# Substitutions in a nanobody directed at a DUF6908 protein

The target is a DUF6908 domain-containing protein from the PVC group.

Target sequence, possibly a single domain: MKALNKNTQAILDRLIAIAKAGGGHTKIDNAPGHFMAACVEIIGKVDGHNDLVSVAHYGEQNGDAMRDPDIVFEVSEIHAWPISYRNDYMGINNEAVEYDENGMFHGCRRKMQADITDCANMLLRNIAAQQGI

Starting nanobody, numbered sequentially along the chain: QVQLQESGGGLVQPGGSLRLSCAASGRISDDTSRSWFRQAPGKEREFVAVAFWGSDAKFYADSVQGRFTVSRDDAKNTVYLQMNSLKPEDTAVYYCAIISNLGPEKRALYWGQGTQVTVSA

In silico complex, binder last:
């Protein structure tokens, strides 16, 4: 799996800390009218103890929330890497990592996962700059 | 105001190749993405490919993965779509769009006029 670069990992760690302080979720909107809010949510666990963390921007279409995008990360004490990318405006739902019915690692589409990591580095860097994190 | 102009469409036999260009006139924020969409007659517009500024990430629709390659030339403010191994199912009007990652909403700011691609024996 391709990991986030060091600076981007630090950004994700800060976002997770904010979400944990907010009861497992937060909406970071420090520049309303200028930038999209960043929504961070701990949405589950895999491998018995690794958190799944969503970092997303949301738009709205006909009253429905639209992910633009939503990147989910698997987070442990020693790593964080993205496992999926979703963009509802583009019809993209790329799930790079698969888990079995017990939530254990089952497989990885390595090229897809690496491409999501490159996009995640960009997303997190942009959120940090836009939101002053 | 930004204008987008697609070019490079045409008639090609199955298995052939075409390269589409989308040139932007006017100033556009560097924090944007360039997307290709297509619309076949009687069908809804569908996503084809996206290239991001500030990243090497590129995403493709499943139907074109491995055959199409999106690229950009920042100096020329131009995005390209290299289409190889073309199939009759790729016949459509191809549009480029610029999507801003800045501002209070992330949505398409500009659409091009479209360029026709026809793949037929």
């Amino acid at each position: 799996m391709k990991a986030l670069n060091k600076n981007t990992q630090a950004i994700l760690d800060r976002l997770i800390a904010i979400a944990k302080a907010g009861g497992g979720h937060t909406k970071i909107d420090n520049a309303p009218g200028h930038f999209m809010a960043a929504c961070v949510e701990i949405i589950g666990k895999v491998d018995g103890h690794n958190d799944l963390v969503s970092v997303a921007h949301y738009g709205e279409q006909n009253g429905d929330a639209m992910r633009d995008p939503d990147i989910v990360f698997e987070v442990s004490e020693i790593h964080a890497w993205p496992i999926s990318y979703r963009n509802d405006y583009m019809g993209i739902n790329n799930e790079a990592v698969e888990y079995d019915e017990n939530g254990m690692f089952h497989g990885c589409r390595r090229k897809m996962q690496a491409d999501i990591t490159d996009c995640a580095n960009m997303l997190l860097r942009n959120i940090a700059a836009q939101q002053g994190i | 105001q930004v204008q987008l102009q697609e070019s490079g469409g045409g008639l090609v036999q199955p298995g052939g190749s075409l390269r589409l260009s989308c040139a932007a006139s006017g100033r556009i924020s560097d924090d944007t993405s360039r997307s290709w969409f297509r619309q076949a007659p009687g069908k809804e517009r569908e996503f084809v490919a996206v290239a991001f500024w500030g990243s090497d990430a590129k995403f493709y629709a499943d139907s074109v993965q491995g055959r199409f390659t999106v690229s950009r030339d920042d100096a020329k403010n131009t995005v390209y779509l290299q289409m190889n191994s073309l199939k009759p199912e790729d016949t459509a009007v191809y549009y480029c769009a610029i999507i801003s990652n800045l501002g209070p909403e992330k949505r398409a700011l500009y659409w091009g006029q479209g360029t026709q691609v026809t793949v037929s024996a």

Every structure and change in binding described here comes from a computational assessment of predicted interfaces, and none has been measured.

## A57H

Ala57, in the nanobody's CDR2, rests against Cys119 on a helix of the target. With histidine in its place, the mutant ranks lower than the starting design. No reliable binding pose emerges, so the new contacts are unknown. An imidazole ring is much larger and more polar than a methyl group, and it probably lacks room this close to the helix. The starting design remains the parent, the best design so far and the basis for the next mutant.

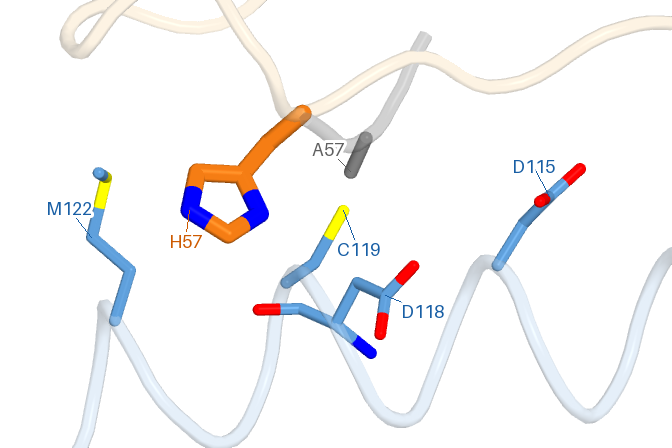
A57H near target Asp115, Asp118, Cys119 and Met122, with the old side chain in gray, the new one in orange and target residues in blue. The close-ups each come from a single predicted structure, whose polar contacts are dashed; the text goes by what most predictions agree on, which may be fewer bonds.

## F52Y

Phe52, also in CDR2, lies against target Cys119 and Met122, and F52Y adds a hydroxyl to its ring. The substitution is predicted to be damaging and is not kept. The model cannot place this mutant with confidence. The sulfur-containing side chains form a largely nonpolar surface that suits phenylalanine, whereas a hydroxyl may be crowded there or lose water without finding a hydrogen-bond partner.

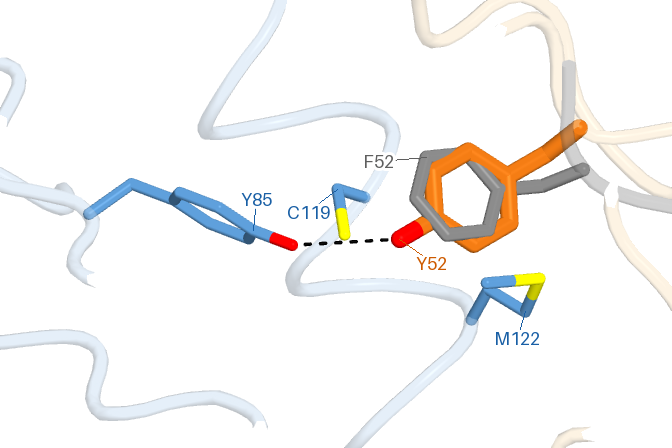
F52Y beside target Tyr85, Cys119 and Met122.

## F52L/S55A

This mutant replaces Phe52 with leucine and CDR2 Ser55, which contacts target Met122, with alanine. It is predicted to bind worse than the parent and is set aside. Its pose is again uncertain. Leucine is hydrophobic but lacks the flat face and reach of a phenyl ring, while alanine lacks serine's hydroxyl. Either loss could matter, and the double mutant cannot distinguish them.

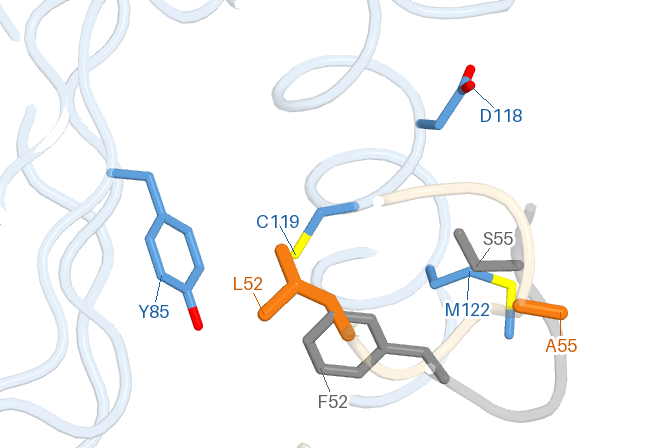
F52L/S55A with target Tyr85, Asp118, Cys119 and Met122.

## D56N

CDR2 Asp56 has no consistent contact with the target. Exchanging it for asparagine, of similar shape but uncharged, is predicted to be advantageous, and the mutant becomes the parent.

Asn56 only brushes target Asp115 and Asp118. The likely benefit is electrostatic, since the substitution removes a negative charge near an acidic stretch of helix. Repulsion acts at a distance, so a residue can be costly without making close contact.

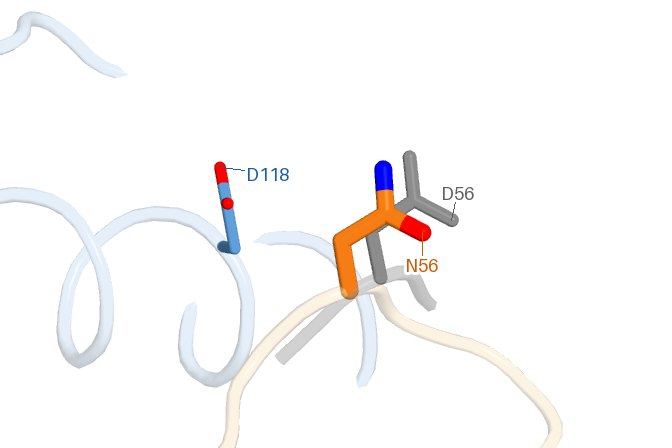
D56N near target Asp118.

## S55L

In the new parent, Ser55 hydrogen-bonds to the backbone of target Asp118 and sits against Met122. The leucine mutant ranks far lower, and serine stays. No dependable pose is found. Although a neighboring methionine might seem to invite a hydrophobic partner, leucine cannot form the side-chain hydrogen bond, and its bulk probably keeps the loop from approaching the helix.

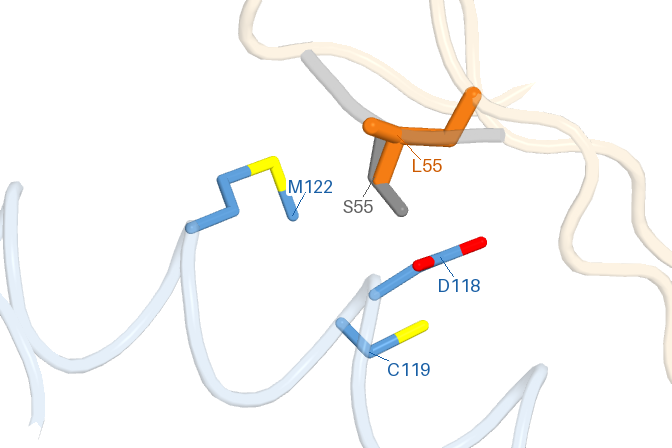
S55L beside target Asp118, Cys119 and Met122.

## K58R/L102Y

Lys58 in CDR2 grazes target Asp115, and Leu102 in CDR3 makes light contact with target His57, Asn126 and Gln130. Replacing them with arginine and tyrosine, respectively, is predicted to weaken binding, so the parent is unchanged.

Arg58 remains in marginal contact with Asp115, and Tyr102 only skims Gln130. The nanobody's Ser55 now leans against target Asp118 but loses its hydrogen bond to that residue's backbone. The larger side chains thus add little, and this mutant alone cannot show which is responsible for the decline.

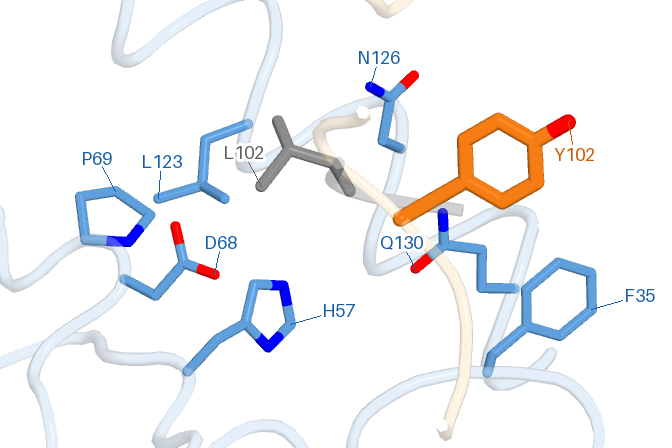
The L102Y substitution of the double mutant, with target Phe35, His57, Asp68, Pro69, Leu123, Asn126 and Gln130.

## L102Y

Here tyrosine alone replaces Leu102, with its loose contacts to target His57, Asn126 and Gln130. This mutant also ranks below the parent and is dropped.

Locally the tyrosine looks productive, hydrogen-bonding to Asn126 and lying against both Asn126 and Gln130. In CDR2, however, Ser55 gives up its backbone hydrogen bond and its contact with Met122, gaining only a packing contact with Asp118. Both Tyr102 mutants lose that hydrogen bond, which suggests that the ring alters how the nanobody sits on the target.

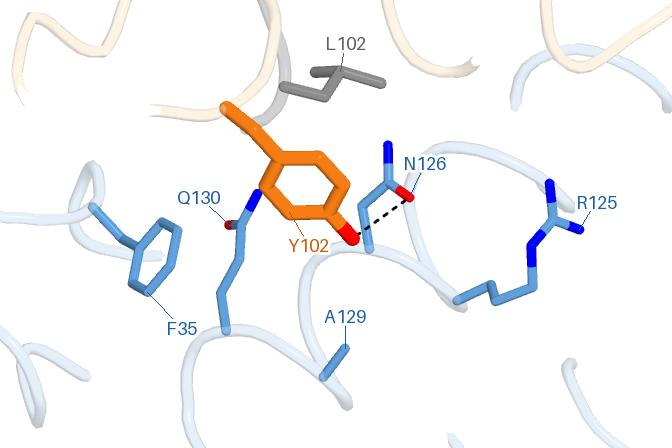
L102Y with target Phe35, Arg125, Asn126, Ala129 and Gln130, the parent superimposed on the mutant's pose.

## K58Y

Lys58, at the fringe of target Asp115, is now changed to tyrosine. The substitution is predicted to be severely damaging and is not carried forward. The mutant has no well-defined pose, and lysine's slight contact hardly accounts for so large an effect. One possibility is that a positive charge complements the acidic helix from a distance, and another is that a rigid ring fits poorly where a flexible chain did.

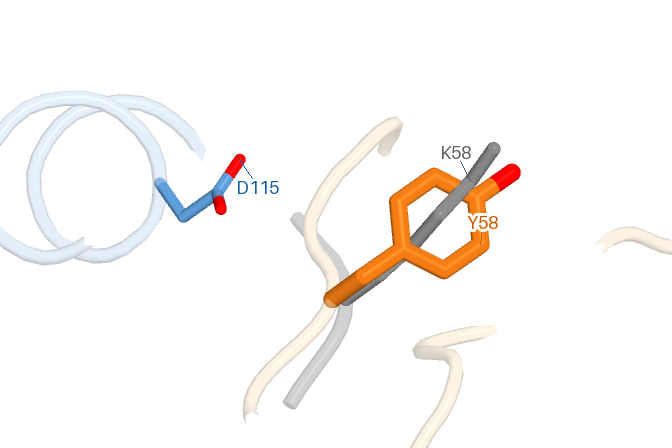
K58Y near target Asp115.

## N56H

Asn56 lies just within reach of target Asp115 and Asp118. With histidine at this position, the nanobody is predicted to bind much more weakly, and asparagine is retained. The model yields no trustworthy arrangement of the complex. Histidine is also polar and carries no negative charge, so avoiding repulsion appears insufficient. The size or shape of its ring may be unsuitable for this part of the loop.

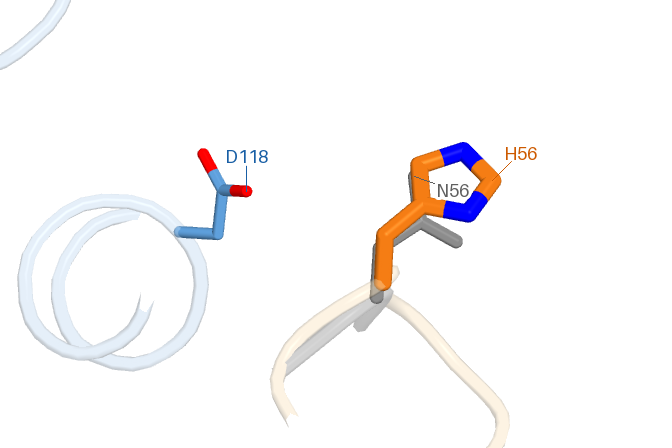
N56H near target Asp118.

## G103S

CDR3 Gly103 makes only glancing contact with Met36, in a target loop. The serine mutant ranks lower, leaving the parent in place.

Ser103 forms a hydrogen bond to the backbone of target Gly33 and nestles against Gly33, His34 and Phe35. Meanwhile the bond between nanobody Ser55 and the Asp118 backbone disappears. Glycine may allow a CDR3 conformation that serine disfavors, though the contacts do not establish this. As with L102Y, added local contact does not improve the ranking.

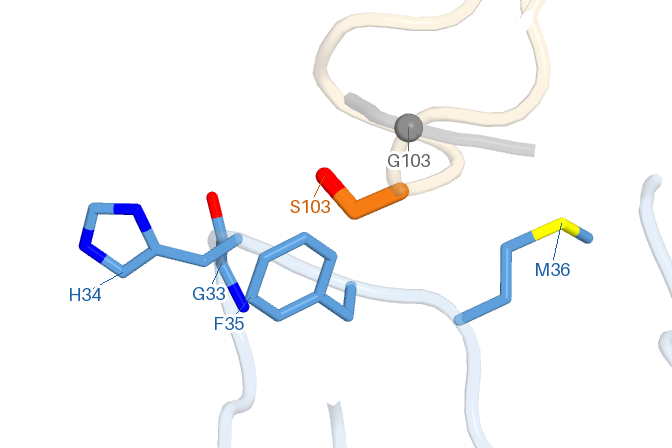
G103S with target Gly33, His34, Phe35 and Met36, the parent superimposed on the mutant's pose.

## N56I

Isoleucine is next to replace Asn56, on the edge of target Asp115 and Asp118. The mutant is predicted to bind far worse and is discarded. No convincing pose is obtained. A hydrophobic, β-branched side chain offers nothing to nearby carboxylates and may strain the loop. Together, the variants suggest that position 56 needs to be compact, polar and neutral: aspartate has the shape but an unfavorable charge, while histidine and isoleucine depart from that shape.

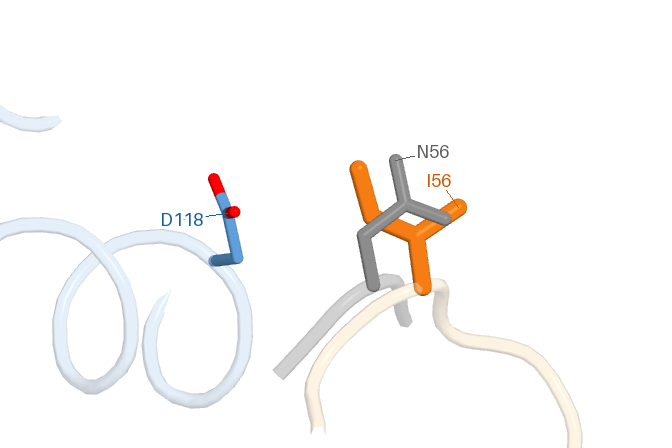
N56I near target Asp118.

## S35I

Ser35, in the nanobody's CDR1, scarcely reaches Met90 in a target loop. Its replacement by isoleucine is predicted to be advantageous, and this mutant becomes the parent, retaining D56N.

Ile35 packs against Met90, probably giving the methionine a better nonpolar partner than a small hydroxyl-bearing side chain. Several CDR2 contacts lapse: Phe52 with target Met122, Ala57 with Cys119, and Ser55's hydrogen bond to the Asp118 backbone. Losing that hydrogen bond is therefore compatible with an improvement, which cautions against treating it as the whole explanation for earlier declines.

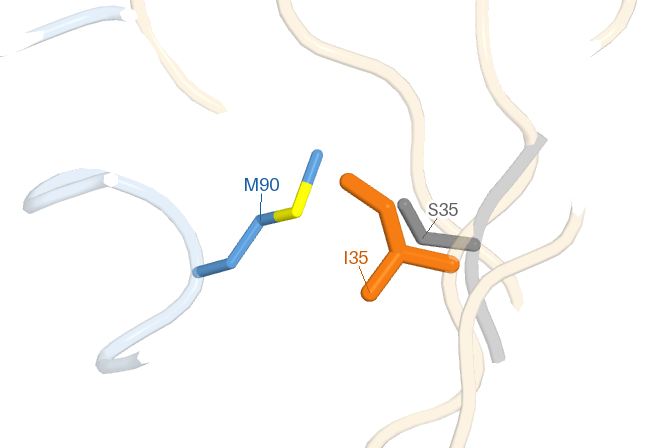
S35I beside target Met90.

## P104L

Pro104 in CDR3 sits against target Gly33 and Met36. With leucine there, the nanobody is predicted to bind more tightly, and the substitution joins the parent.

Leu104 packs against target Phe35, and its neighbors find new partners. The backbone of nanobody Leu102 hydrogen-bonds to Gln130, and Gly103 forms a main-chain hydrogen bond with the backbone of Met36. Removing proline's constraint plausibly lets CDR3 settle along the target loop while leucine covers an aromatic side chain. These gains apparently outweigh the loss of contact between nanobody Arg107 and Met36, and the approach of nanobody Glu105 to the similarly charged target Asp29.

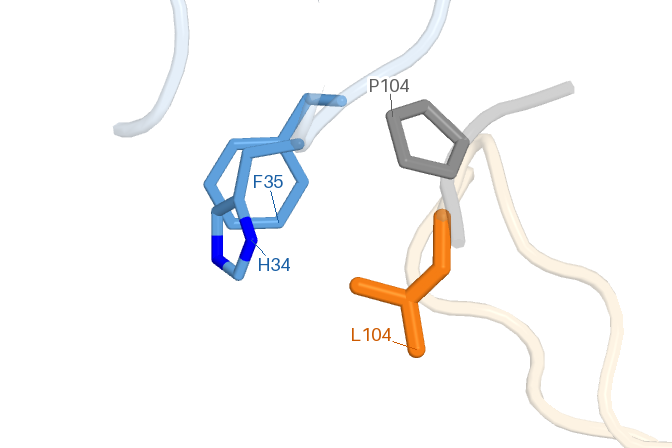
P104L with target His34 and Phe35, the parent superimposed on the mutant's pose.

## K58R

Lys58 still has only a tenuous contact with target Asp115, and arginine is now introduced by itself. The substitution is predicted to be tolerated, with essentially no change in rank, so the parent keeps lysine.

Arg58 touches Asp115 just as lightly. Set beside K58Y, this suggests that a flexible, positive side chain suits the position. It also fits L102Y being the main liability in K58R/L102Y, although the parent has changed since then.

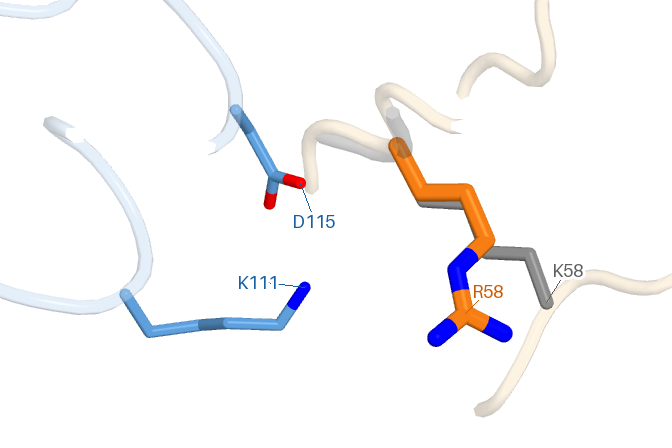
K58R near target Lys111 and Asp115.

## S33L/I99R

Ser33 in CDR1 and Ile99 in CDR3 each make marginal contact with target Met90. They become leucine and arginine, respectively. The double mutant ranks higher, and both substitutions are kept.

Arg99 forms a salt bridge with target Asp68, while Leu33 remains at the periphery of Met90. Nanobody Asp31 regains the hydrogen bond to Asn126 seen in the starting design, and framework Phe47 contacts Met90 as Phe37 ceases to. The salt bridge is an attractive explanation, but neither substitution is tested alone, so the gain belongs to the pair.

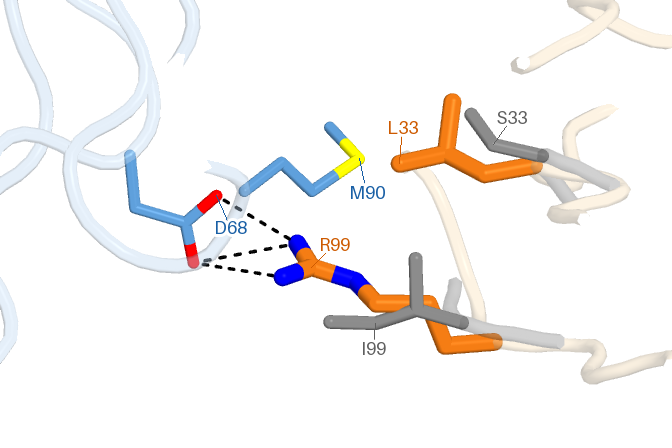
S33L/I99R with target Asp68 and Met90.

## What the target favors in a binder

The best design overall carries S33L/S35I/D56N/I99R/P104L. It ranks far above the starting nanobody, and its interface is predicted with confidence.

Final sequence: QVQLQESGGGLVQPGGSLRLSCAASGRISDDTLRIWFRQAPGKEREFVAVAFWGSNAKFYADSVQGRFTVSRDDAKNTVYLQMNSLKPEDTAVYYCAIRSNLGLEKRALYWGQGTQVTVSA

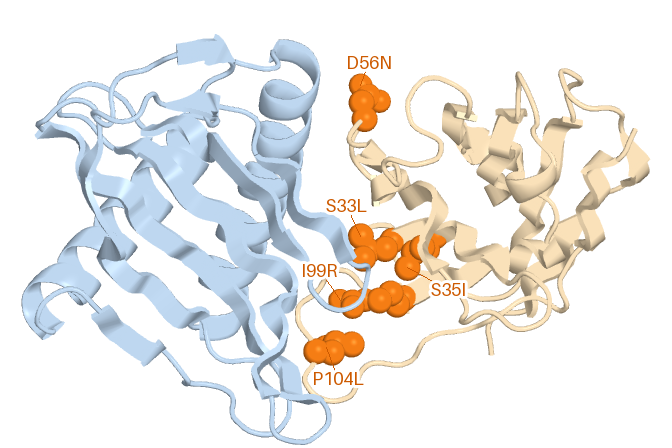
The final complex, with the target in pale blue, the nanobody in pale orange and side chains that differ from the start as orange spheres.

The predictions favor a hydrophobic core. Nanobody Ile35, Phe47 and Val50 gather around target Met90, with Phe47 also reaching Ile92. Phe52 lies against target Tyr85 and Cys119, and Phe59 spans Tyr85, Ile92, Asp115, Ile116 and Cys119. Phenylalanine is preferred to tyrosine at position 52.

Beside the helix bearing target Asp115 and Asp118, the favored CDR2 has small residues at 55 and 57, a neutral asparagine at 56, and lysine or arginine at 58. Added bulk at 55 through 57, negative charge at 56 and tyrosine at 58 are all disfavored, although uncertain poses leave the reasons tentative.

In CDR3, the predictions favor leucine at 104 against target Phe35, with Leu102 and Gly103 retained and hydrogen-bonding through their backbones. Tyr102 and Ser103 add contacts yet rank lower. Nanobody Glu105 lies along the target loop from Gly33 to Met36, bonding to its backbone despite the nearby charge of Asp29. Target Asp68 is met by positive side chains, Arg99 and Arg107, the latter also hydrogen-bonding to Tyr89, while nanobody Asp31 engages Asn126. Overall, the modelled interface favors nonpolar cover for Met90 and Phe35, positive charge at Asp68, and a compact CDR2 loop without negative charge facing the acidic helix.